Scientist: The target is the sulfurtransferase complex subunit TusB from Buchnera aphidicola, with this sequence: MLHTLMQSPFKTDMTSLLHFLKPADDFLALQDGVLVSFKKNFFLKLLLTSNANLYVLDADLKARGLINKASDSFLKITYKDFISLTKINKIQMNW

The starting nanobody, numbered sequentially along its chain, is: QVQLVESGGGSVQAGGSLRLSCAASGQTISNYSMGWFRQAPGKEREGVAALSARGAITYYADSVKGRFTVSLDNAKNTVYLQMNSLKPEDTALYYCAASLGHRLLTNLLESVDYWGQGTQVTVSA

Predicted complex (target, then binder):
């Protein structure tokens, strides 16, 4: 399953997101959701323990000048990679 | 438990090609990030190429881009590393690695859940 976060984690029901996020699910942060990828973010430890695949859209980090703040635990991906994730996931949940 | 067994290493002249195989047993590897690392004598183990879980995304170290290709055969539960245009600096012990999730896809050794035994690649000038 693909989970997308487009808004700030501080405006999102992260408790429900973390409850539904299963091992081997794909999690992609994009737009304002890229804030969840920050090195000292409160939610980072919980996301890491989920064993989901953690992705962040590189273009949205660049557009916000935030490249250096993202944790290395998130793989920075392109729009082409995002399209590939949508192709292999039958079910998508937007947060 | 997953066991990883590498094969296909050997000696080759510069400019040559080799294909490494990593056969997995115990579990289906499609739920893992699979990758190749290498270690030359006196150097730290480094990431070479990787696939995300289910193979949607590939990564290559800058030193191997355009020369190496990583691929997955789900039917054989096997990951391959096709190495073309080999150089003497590619000489190393090559390891297959698996991690649940993406934390190991490119660069974090502590996130590896399963290692293979390694296969030697030697490239002569």
């Amino acid at each position: 399953m693909l989970h997308t976060l487009m808004q700030s984690p501080f405006k999102t029901d992260m408790t429900s997101l973390l409850h539904f996020l299963k091992p081997a699910d794909d999690f992609l942060a994009l737009q304002d959701g890229v804030l969840v990828s920050f090195k000292k973010n409160f939610f980072l430890k919980l996301l890491l323990t989920s064993n989901a695949n953690l992705y962040v859209l590189d273009a949205d980090l660049k557009a916000r000048g935030l490249i250096n703040k993202a944790s290395d635990s998130f793989l920075k991906i392109t729009y082409k990679d995002f399209i590939s994730l949508t192709k292999i996931n039958k079910i998508q949940m937007n947060w | 438990q997953v066991q990883l067994v590498e094969s296909g290493g050997g000696s080759v002249q510069a400019g040559g090609s080799l294909r490494l195989s990593c056969a997995a047993s115990g579990q289906t590897i499609s739920n893992y990030s699979m990758g190749w690392f290498r270690q030359a004598p006196g150097k730290e183990r480094e990431g070479v190429a990787a696939l995300s879980a289910r193979g949607a995304i590939t990564y290559y170290a800058d030193s191997v881009k355009g020369r190496f290709t990583v691929s997955l055969d789900n039917a054989k539960n096997t990951v391959y590393l096709q190495m073309n245009s080999l150089k003497p600096e590619d000489t190393a012990l090559y390891y297959c690695a698996a991690s649940l999730g993406h934390r190991l896809l490119t660069n974090l050794l502590e996130s590896v859940d399963y290692w293979g035994q390694g296969t030697q690649v030697t490239v002569s000038a």

Colleague: All the structures and outcomes here are model predictions, with no experimental test behind them.

Scientist: Are Leu100→Val and Thr106→Tyr, in the binder's CDR3, likely to harm binding?

Colleague: No, they are likely neutral. The starting design has no reliable docked position, so neither old residue has known contacts, and the mutant is just as uncertain. The start remains our reference.

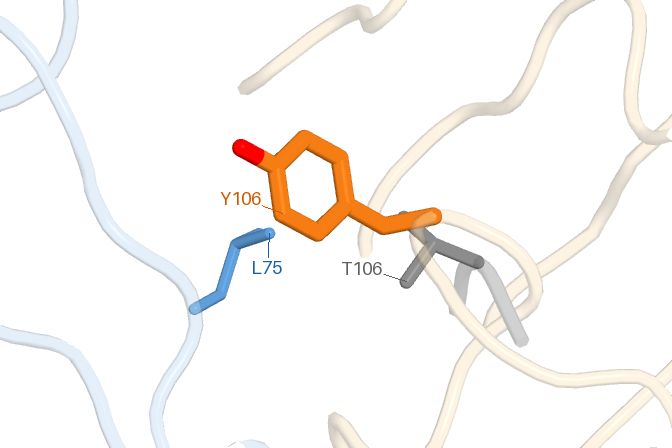
Thr106→Tyr is shown with target Leu75, with the old side chain in gray, the new one in orange and the target in blue. Throughout, dashed lines are the polar contacts of just the one model drawn; the text goes by what most predictions agree on, which may be fewer bonds.

Scientist: Is binding enhanced by Ala53→Tyr in CDR2 with Leu105→Ala in CDR3?

Colleague: No, predicted binding is diminished. One mutation adds an aromatic ring and the other removes hydrophobic bulk, but with neither design placed reliably, the cause is unclear.

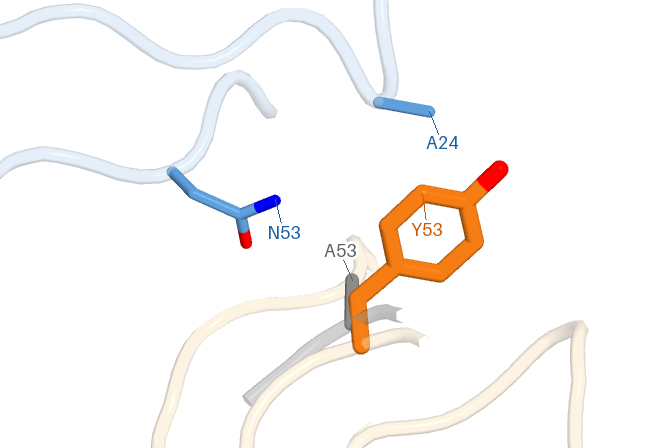
Ala53→Tyr is shown with target Ala24 and Asn53.

Scientist: How would Ser52→Tyr and Ile57→Leu, both in CDR2, change engagement with the target?

Colleague: They leave predicted engagement about the same. Neither design docks convincingly, and the reference stays.

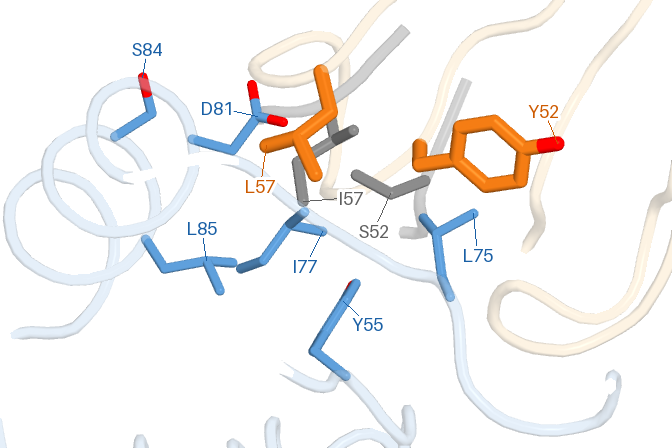
Ser52→Tyr and Ile57→Leu are shown with target Tyr55, Leu75, Asp81 and Leu85.

Scientist: Is Ala56→Ser alone, in CDR2, likely to be harmful?

Colleague: Yes, likely harmful. It adds only a hydroxyl, but there are no trustworthy contacts before or after to explain the cost.

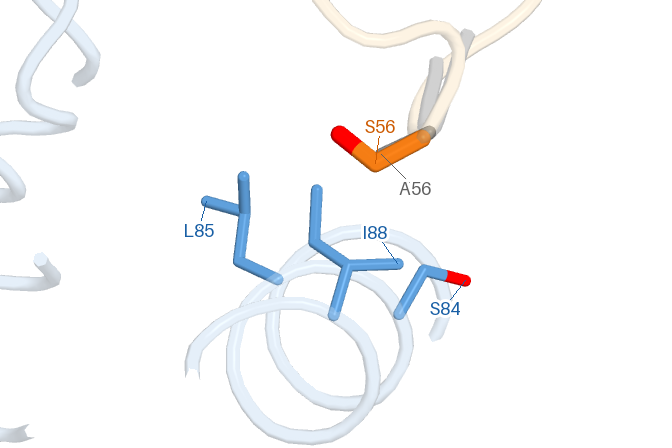
Ala56→Ser is shown with target Ser84, Leu85 and Ile88.

Scientist: Does Arg54→Gln with Ala56→Glu enhance binding?

Colleague: No, it is predicted to diminish it. CDR2 loses a positive charge and gains a negative one, though with the pose still unresolved I can't blame either change.

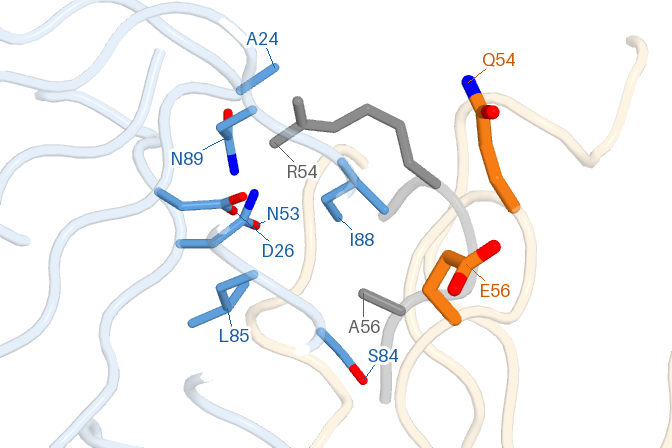
Arg54→Gln and Ala56→Glu are shown with target Asp26, Ser84, Leu85 and Ile88.

Scientist: What would Leu100→Asn do to engagement?

Colleague: Modelled engagement is essentially unchanged, and the pose remains uncertain. Trading a hydrophobic side chain for a polar one gives no reason to replace the reference.

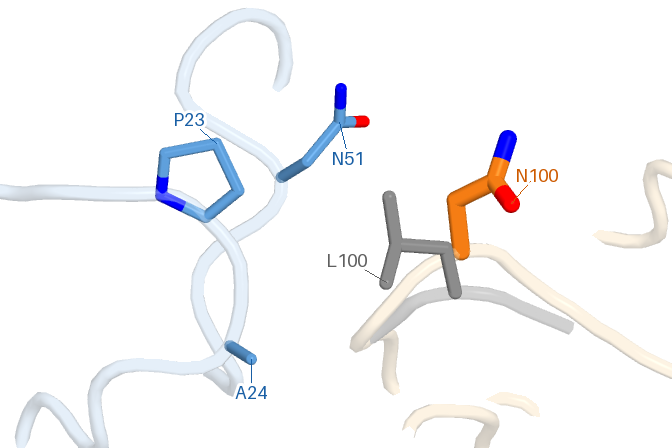
Leu100→Asn is shown with target Pro23, Ala24 and Asn51.

Scientist: Are Ala53→Phe and Leu100→Arg likely to hurt binding?

Colleague: Yes, they likely hurt it, again without a dependable pose. Both mutants with an aromatic ring at binder position 53 fare worse, which hints at limited room, but each carries a second mutation.

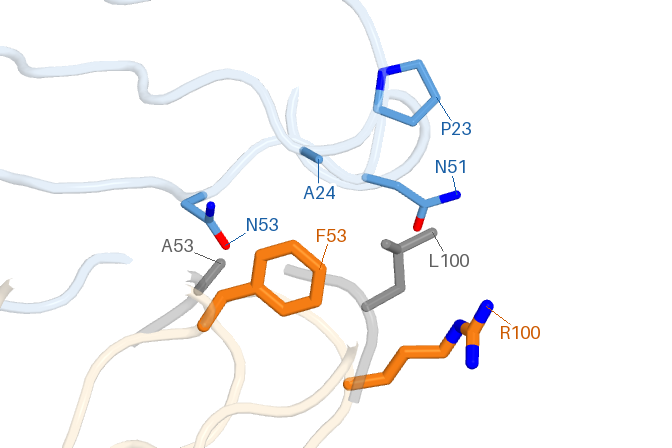
Ala53→Phe and Leu100→Arg are shown with target Pro23, Ala24, Asn51 and Asn53.

Scientist: His102, in CDR3, has no established contacts either. Is binding enhanced by His102→Asn?

Colleague: Yes, predicted binding is enhanced, and this mutant becomes the reference. A credible pose emerges, with Asn102 hydrogen bonding to target Tyr55 and resting against Tyr55 and Leu75, both on strands. A compact amide, able to donate and accept hydrogen bonds, probably fits there better than the ring.

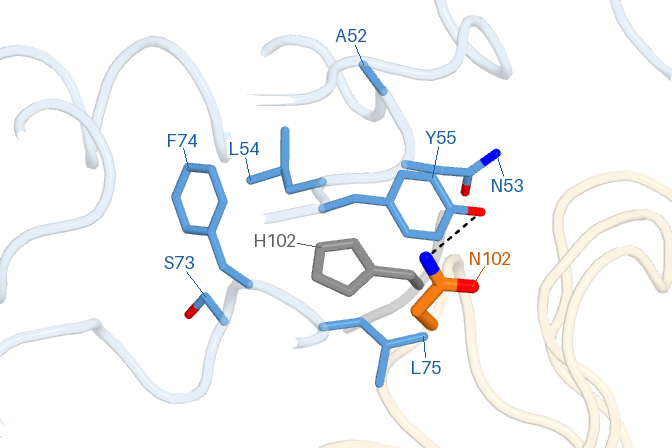
His102→Asn is shown with target Asn53, Tyr55 and Leu75.

Scientist: Now take Ser30→Asp in CDR1 with Arg54→Lys. Ser30 makes no lasting contact. Arg54 forms a salt bridge with target Asp26, hydrogen bonds to Asn89 and the Ile88 backbone, and lies against Ile88. How does engagement change?

Colleague: It strengthens in the predictions, and both mutations join the reference. Asp30 meets target Ala24 and makes a backbone hydrogen bond with target Asn53. Lys54 keeps the salt bridge and the Ile88 packing, but now hydrogen bonds to the Ala24 backbone. The gain may come from attaching CDR1 while preserving the charge pair, though the two effects can't be separated.

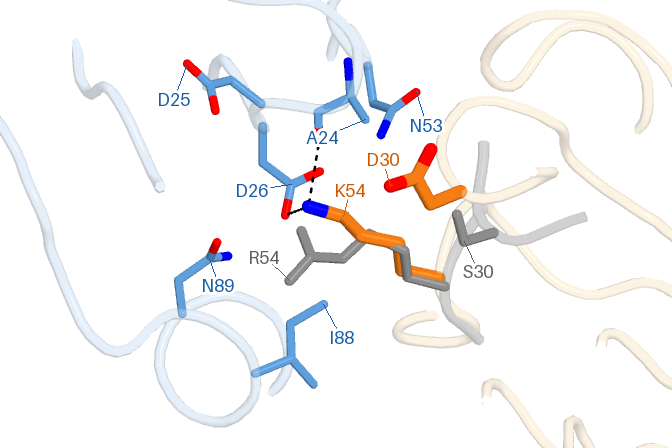
Ser30→Asp and Arg54→Lys are shown with target Ala24, Asp26, Asn53 and Ile88.

Scientist: Lys54 has those contacts, while Gly101 in CDR3 only grazes target Asn53. Is Lys54→Thr with Gly101→Tyr likely to be harmful?

Colleague: Yes, likely very harmful, and the mutant no longer docks reliably. Threonine is short and uncharged, so it cannot replace the salt bridge to Asp26. That is a plausible cause, but tyrosine could also disturb the loop.

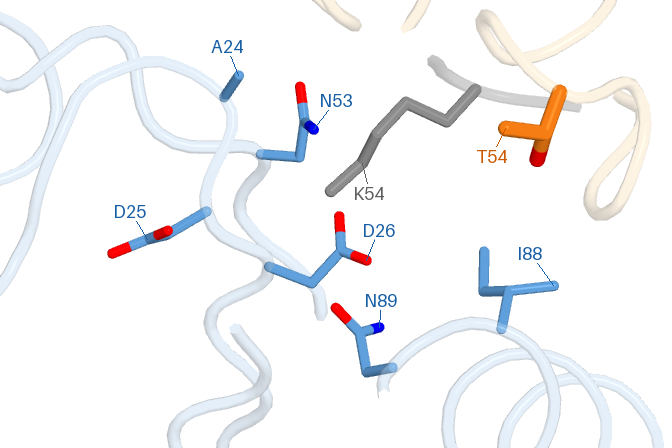
Lys54→Thr is shown with target Ala24, Asp26 and Ile88.

Scientist: Asn31 in CDR1 touches target Ala24, and Ala53 touches target Asn53. Do Asn31→His and Ala53→Thr enhance binding?

Colleague: No, computed binding is diminished. His31 still meets Ala24, and Thr53 keeps its packing and even adds a hydrogen bond to target Asn53. The contacts don't explain the decline, and an extra hydrogen bond evidently guarantees nothing.

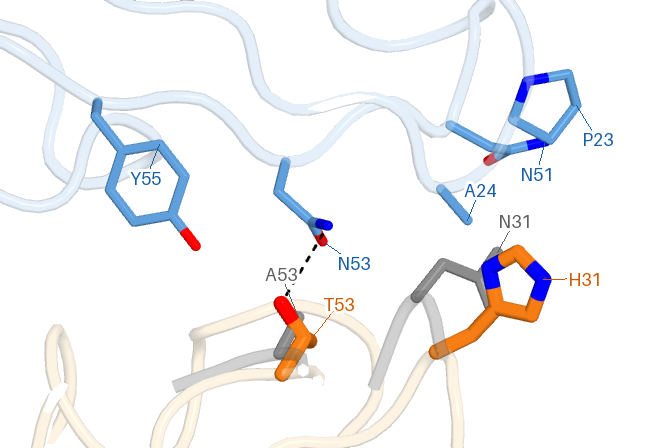
Asn31→His and Ala53→Thr are shown with target Ala24 and Asn53.

Scientist: How would Asn31→Leu alone, at that Ala24 contact, change engagement?

Colleague: Predicted engagement hardly moves, so Asn31 stays. Leucine covers target Pro23 as well as Ala24, which suggests that this loop tolerates a hydrophobic neighbour without rewarding it.

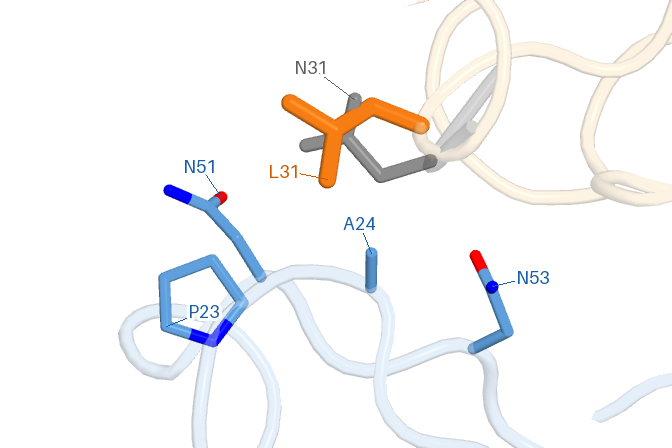
Asn31→Leu is shown with target Pro23 and Ala24.

Scientist: In the current reference, Ala56 sits against Ser84, Leu85 and Ile88 on a target helix. Is Ala56→Ser likely to be harmful in this setting?

Colleague: Yes, likely severely harmful, with no reliable pose left. A methyl group suits this largely hydrophobic patch, whereas a hydroxyl may give up water without finding a good partner. That would also fit the earlier setbacks with serine and, less directly, glutamate.

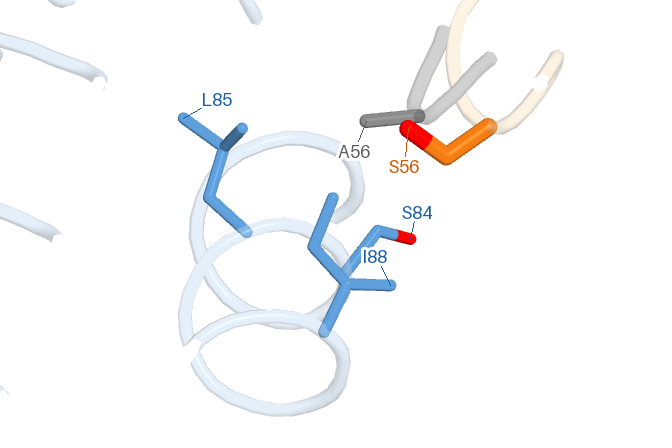
Ala56→Ser is shown with target Ser84, Leu85 and Ile88.

Scientist: Asn102 hydrogen bonds to target Tyr55 and lies against Tyr55 and Leu75. Does Asn102→Ser enhance binding?

Colleague: No, it is expected to diminish it. Serine keeps those contacts, but binder Ala53 loses target Asn53, and binder Thr106 loses both its Leu75 packing and its hydrogen bond to the Asp72 backbone. Asparagine may therefore help position the surrounding loops.

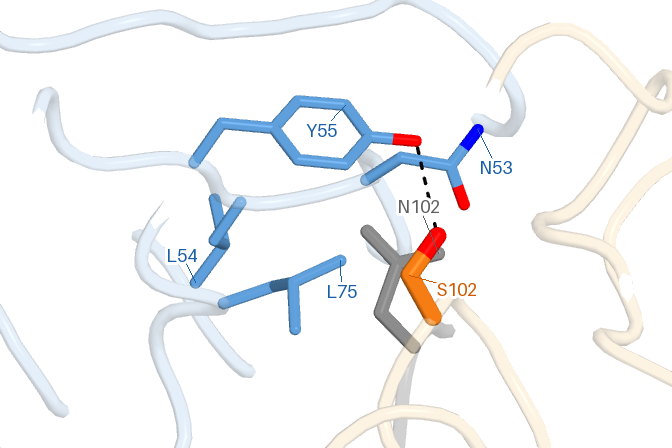
Asn102→Ser is shown with target Tyr55 and Leu75.

Scientist: With Asn31 on target Ala24 and Gly101 just brushing target Asn53, how would Asn31→Arg and Gly101→Phe change engagement?

Colleague: They strengthen predicted engagement, giving a new reference. Arg31 reaches target Asn51 as well as Ala24, and Phe101 lies on Asn51 and Ala52. The larger side chains probably cover surface that was left open, though neither can take sole credit. Since a ring can fit at 101, the earlier collapse may owe more to Lys54→Thr, unless tyrosine's hydroxyl is the problem.

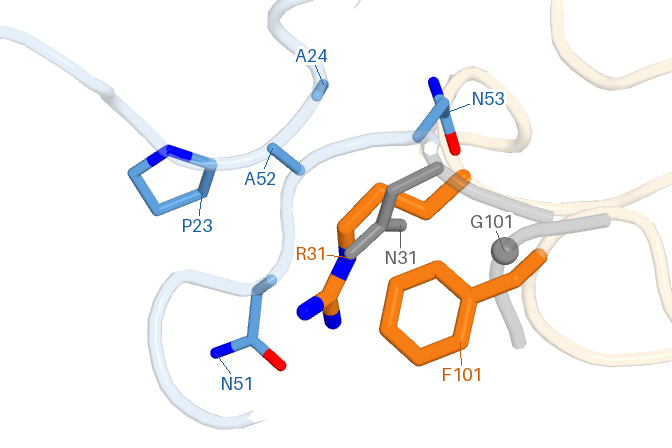
Asn31→Arg and Gly101→Phe are shown with target Ala24, Asn51 and Ala52.

Scientist: Ala53 rests on target Asn53, and Asn107 in CDR3 has no persistent contact. Are Ala53→Pro and Asn107→Lys likely to harm binding?

Colleague: No, they are likely beneficial, and both enter the reference. Pro53 only skims target Asn53, Tyr55 and Ile88, and Lys107 makes no stable contact. Elsewhere, Ala56 and Asn102 gain backbone hydrogen bonds with target Ser84 and Asn53 respectively, and Phe101 reaches Ala24. Meanwhile Asp30 loses its contacts and Arg31 leaves Asn51. Proline may stiffen CDR2 in a useful shape, but a contribution from lysine can't be excluded.

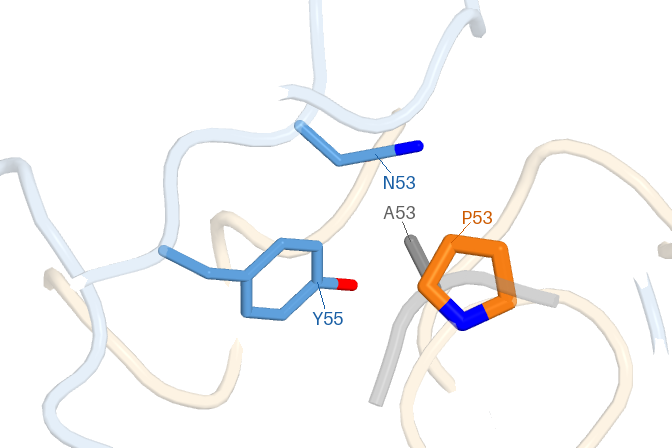
Ala53→Pro is shown with target Asn53 and Tyr55.

Scientist: Asn102 now has that bond with target Asn53, another to the Leu54 backbone, and packing against Asn53 and Tyr55. Is binding enhanced by Asn102→Gln?

Colleague: No, predicted binding is greatly diminished, so asparagine stays. Gln102 makes only glancing contact with target Ala52 and Ser73, and the pose shifts. Asp30 recovers its contacts and Arg31 hydrogen bonds to Asn51, but Ala56 loses its packing on Ser84, Ile57 leaves Leu85, and Phe101 leaves Ala24. One extra methylene probably carries the amide past its partners on the strand.

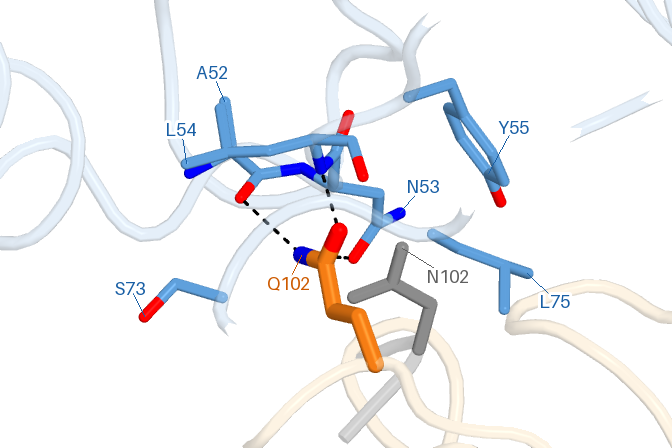
Asn102→Gln is shown with target Ala52, Asn53, Leu54, Tyr55 and Ser73.

Scientist: Which design is best overall?

Colleague: The one carrying Ser30→Asp, Asn31→Arg, Ala53→Pro, Arg54→Lys, Gly101→Phe, His102→Asn and Asn107→Lys. It is predicted to bind far better than the start, although confidence in its interface is only moderate.

Its sequence is: QVQLVESGGGSVQAGGSLRLSCAASGQTIDRYSMGWFRQAPGKEREGVAALSPKGAITYYADSVKGRFTVSLDNAKNTVYLQMNSLKPEDTALYYCAASLFNRLLTKLLESVDYWGQGTQVTVSA

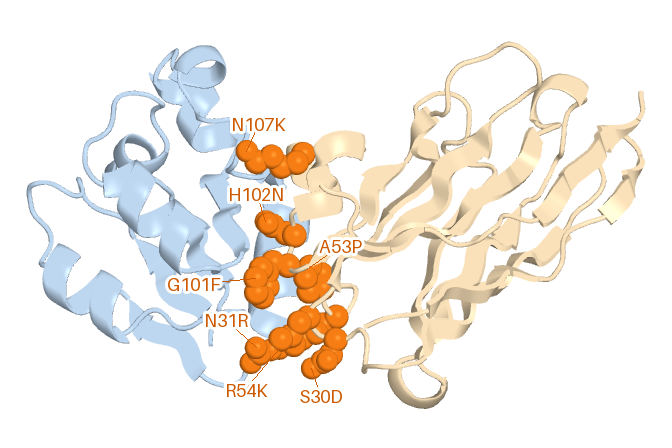
The whole final complex is shown with the target in pale blue, the binder in pale orange and the side chains that differ from the start as orange spheres.

Scientist: So what does this target want from a binder?

Colleague: The predictions favor asparagine at binder position 102, against the target strand from Asn53 to Tyr55, and alanine at 56, against the helix at Ser84 and Ile88. Single mutations support both choices.

Around them, Ile57 lies across target Tyr55, Leu75, Asp81 and Leu85, Leu105 meets Leu75, and Thr106 meets Ser73 and Leu75. That suggests keeping nonpolar surface at these positions, though none is varied alone. Phe101 covers target Ala24 and Asn51, while Arg31 touches Ala24 from a more tolerant position.

With less certainty, the predictions favor proline at 53 and a long, positive side chain at 54, although in the final model Lys54 only packs against Ile88, without the Asp26 salt bridge. They argue against histidine, serine or glutamine at 102 and polar replacements at 56, and, from paired mutations only, against aromatics or threonine at 53 and loss of the charge at 54.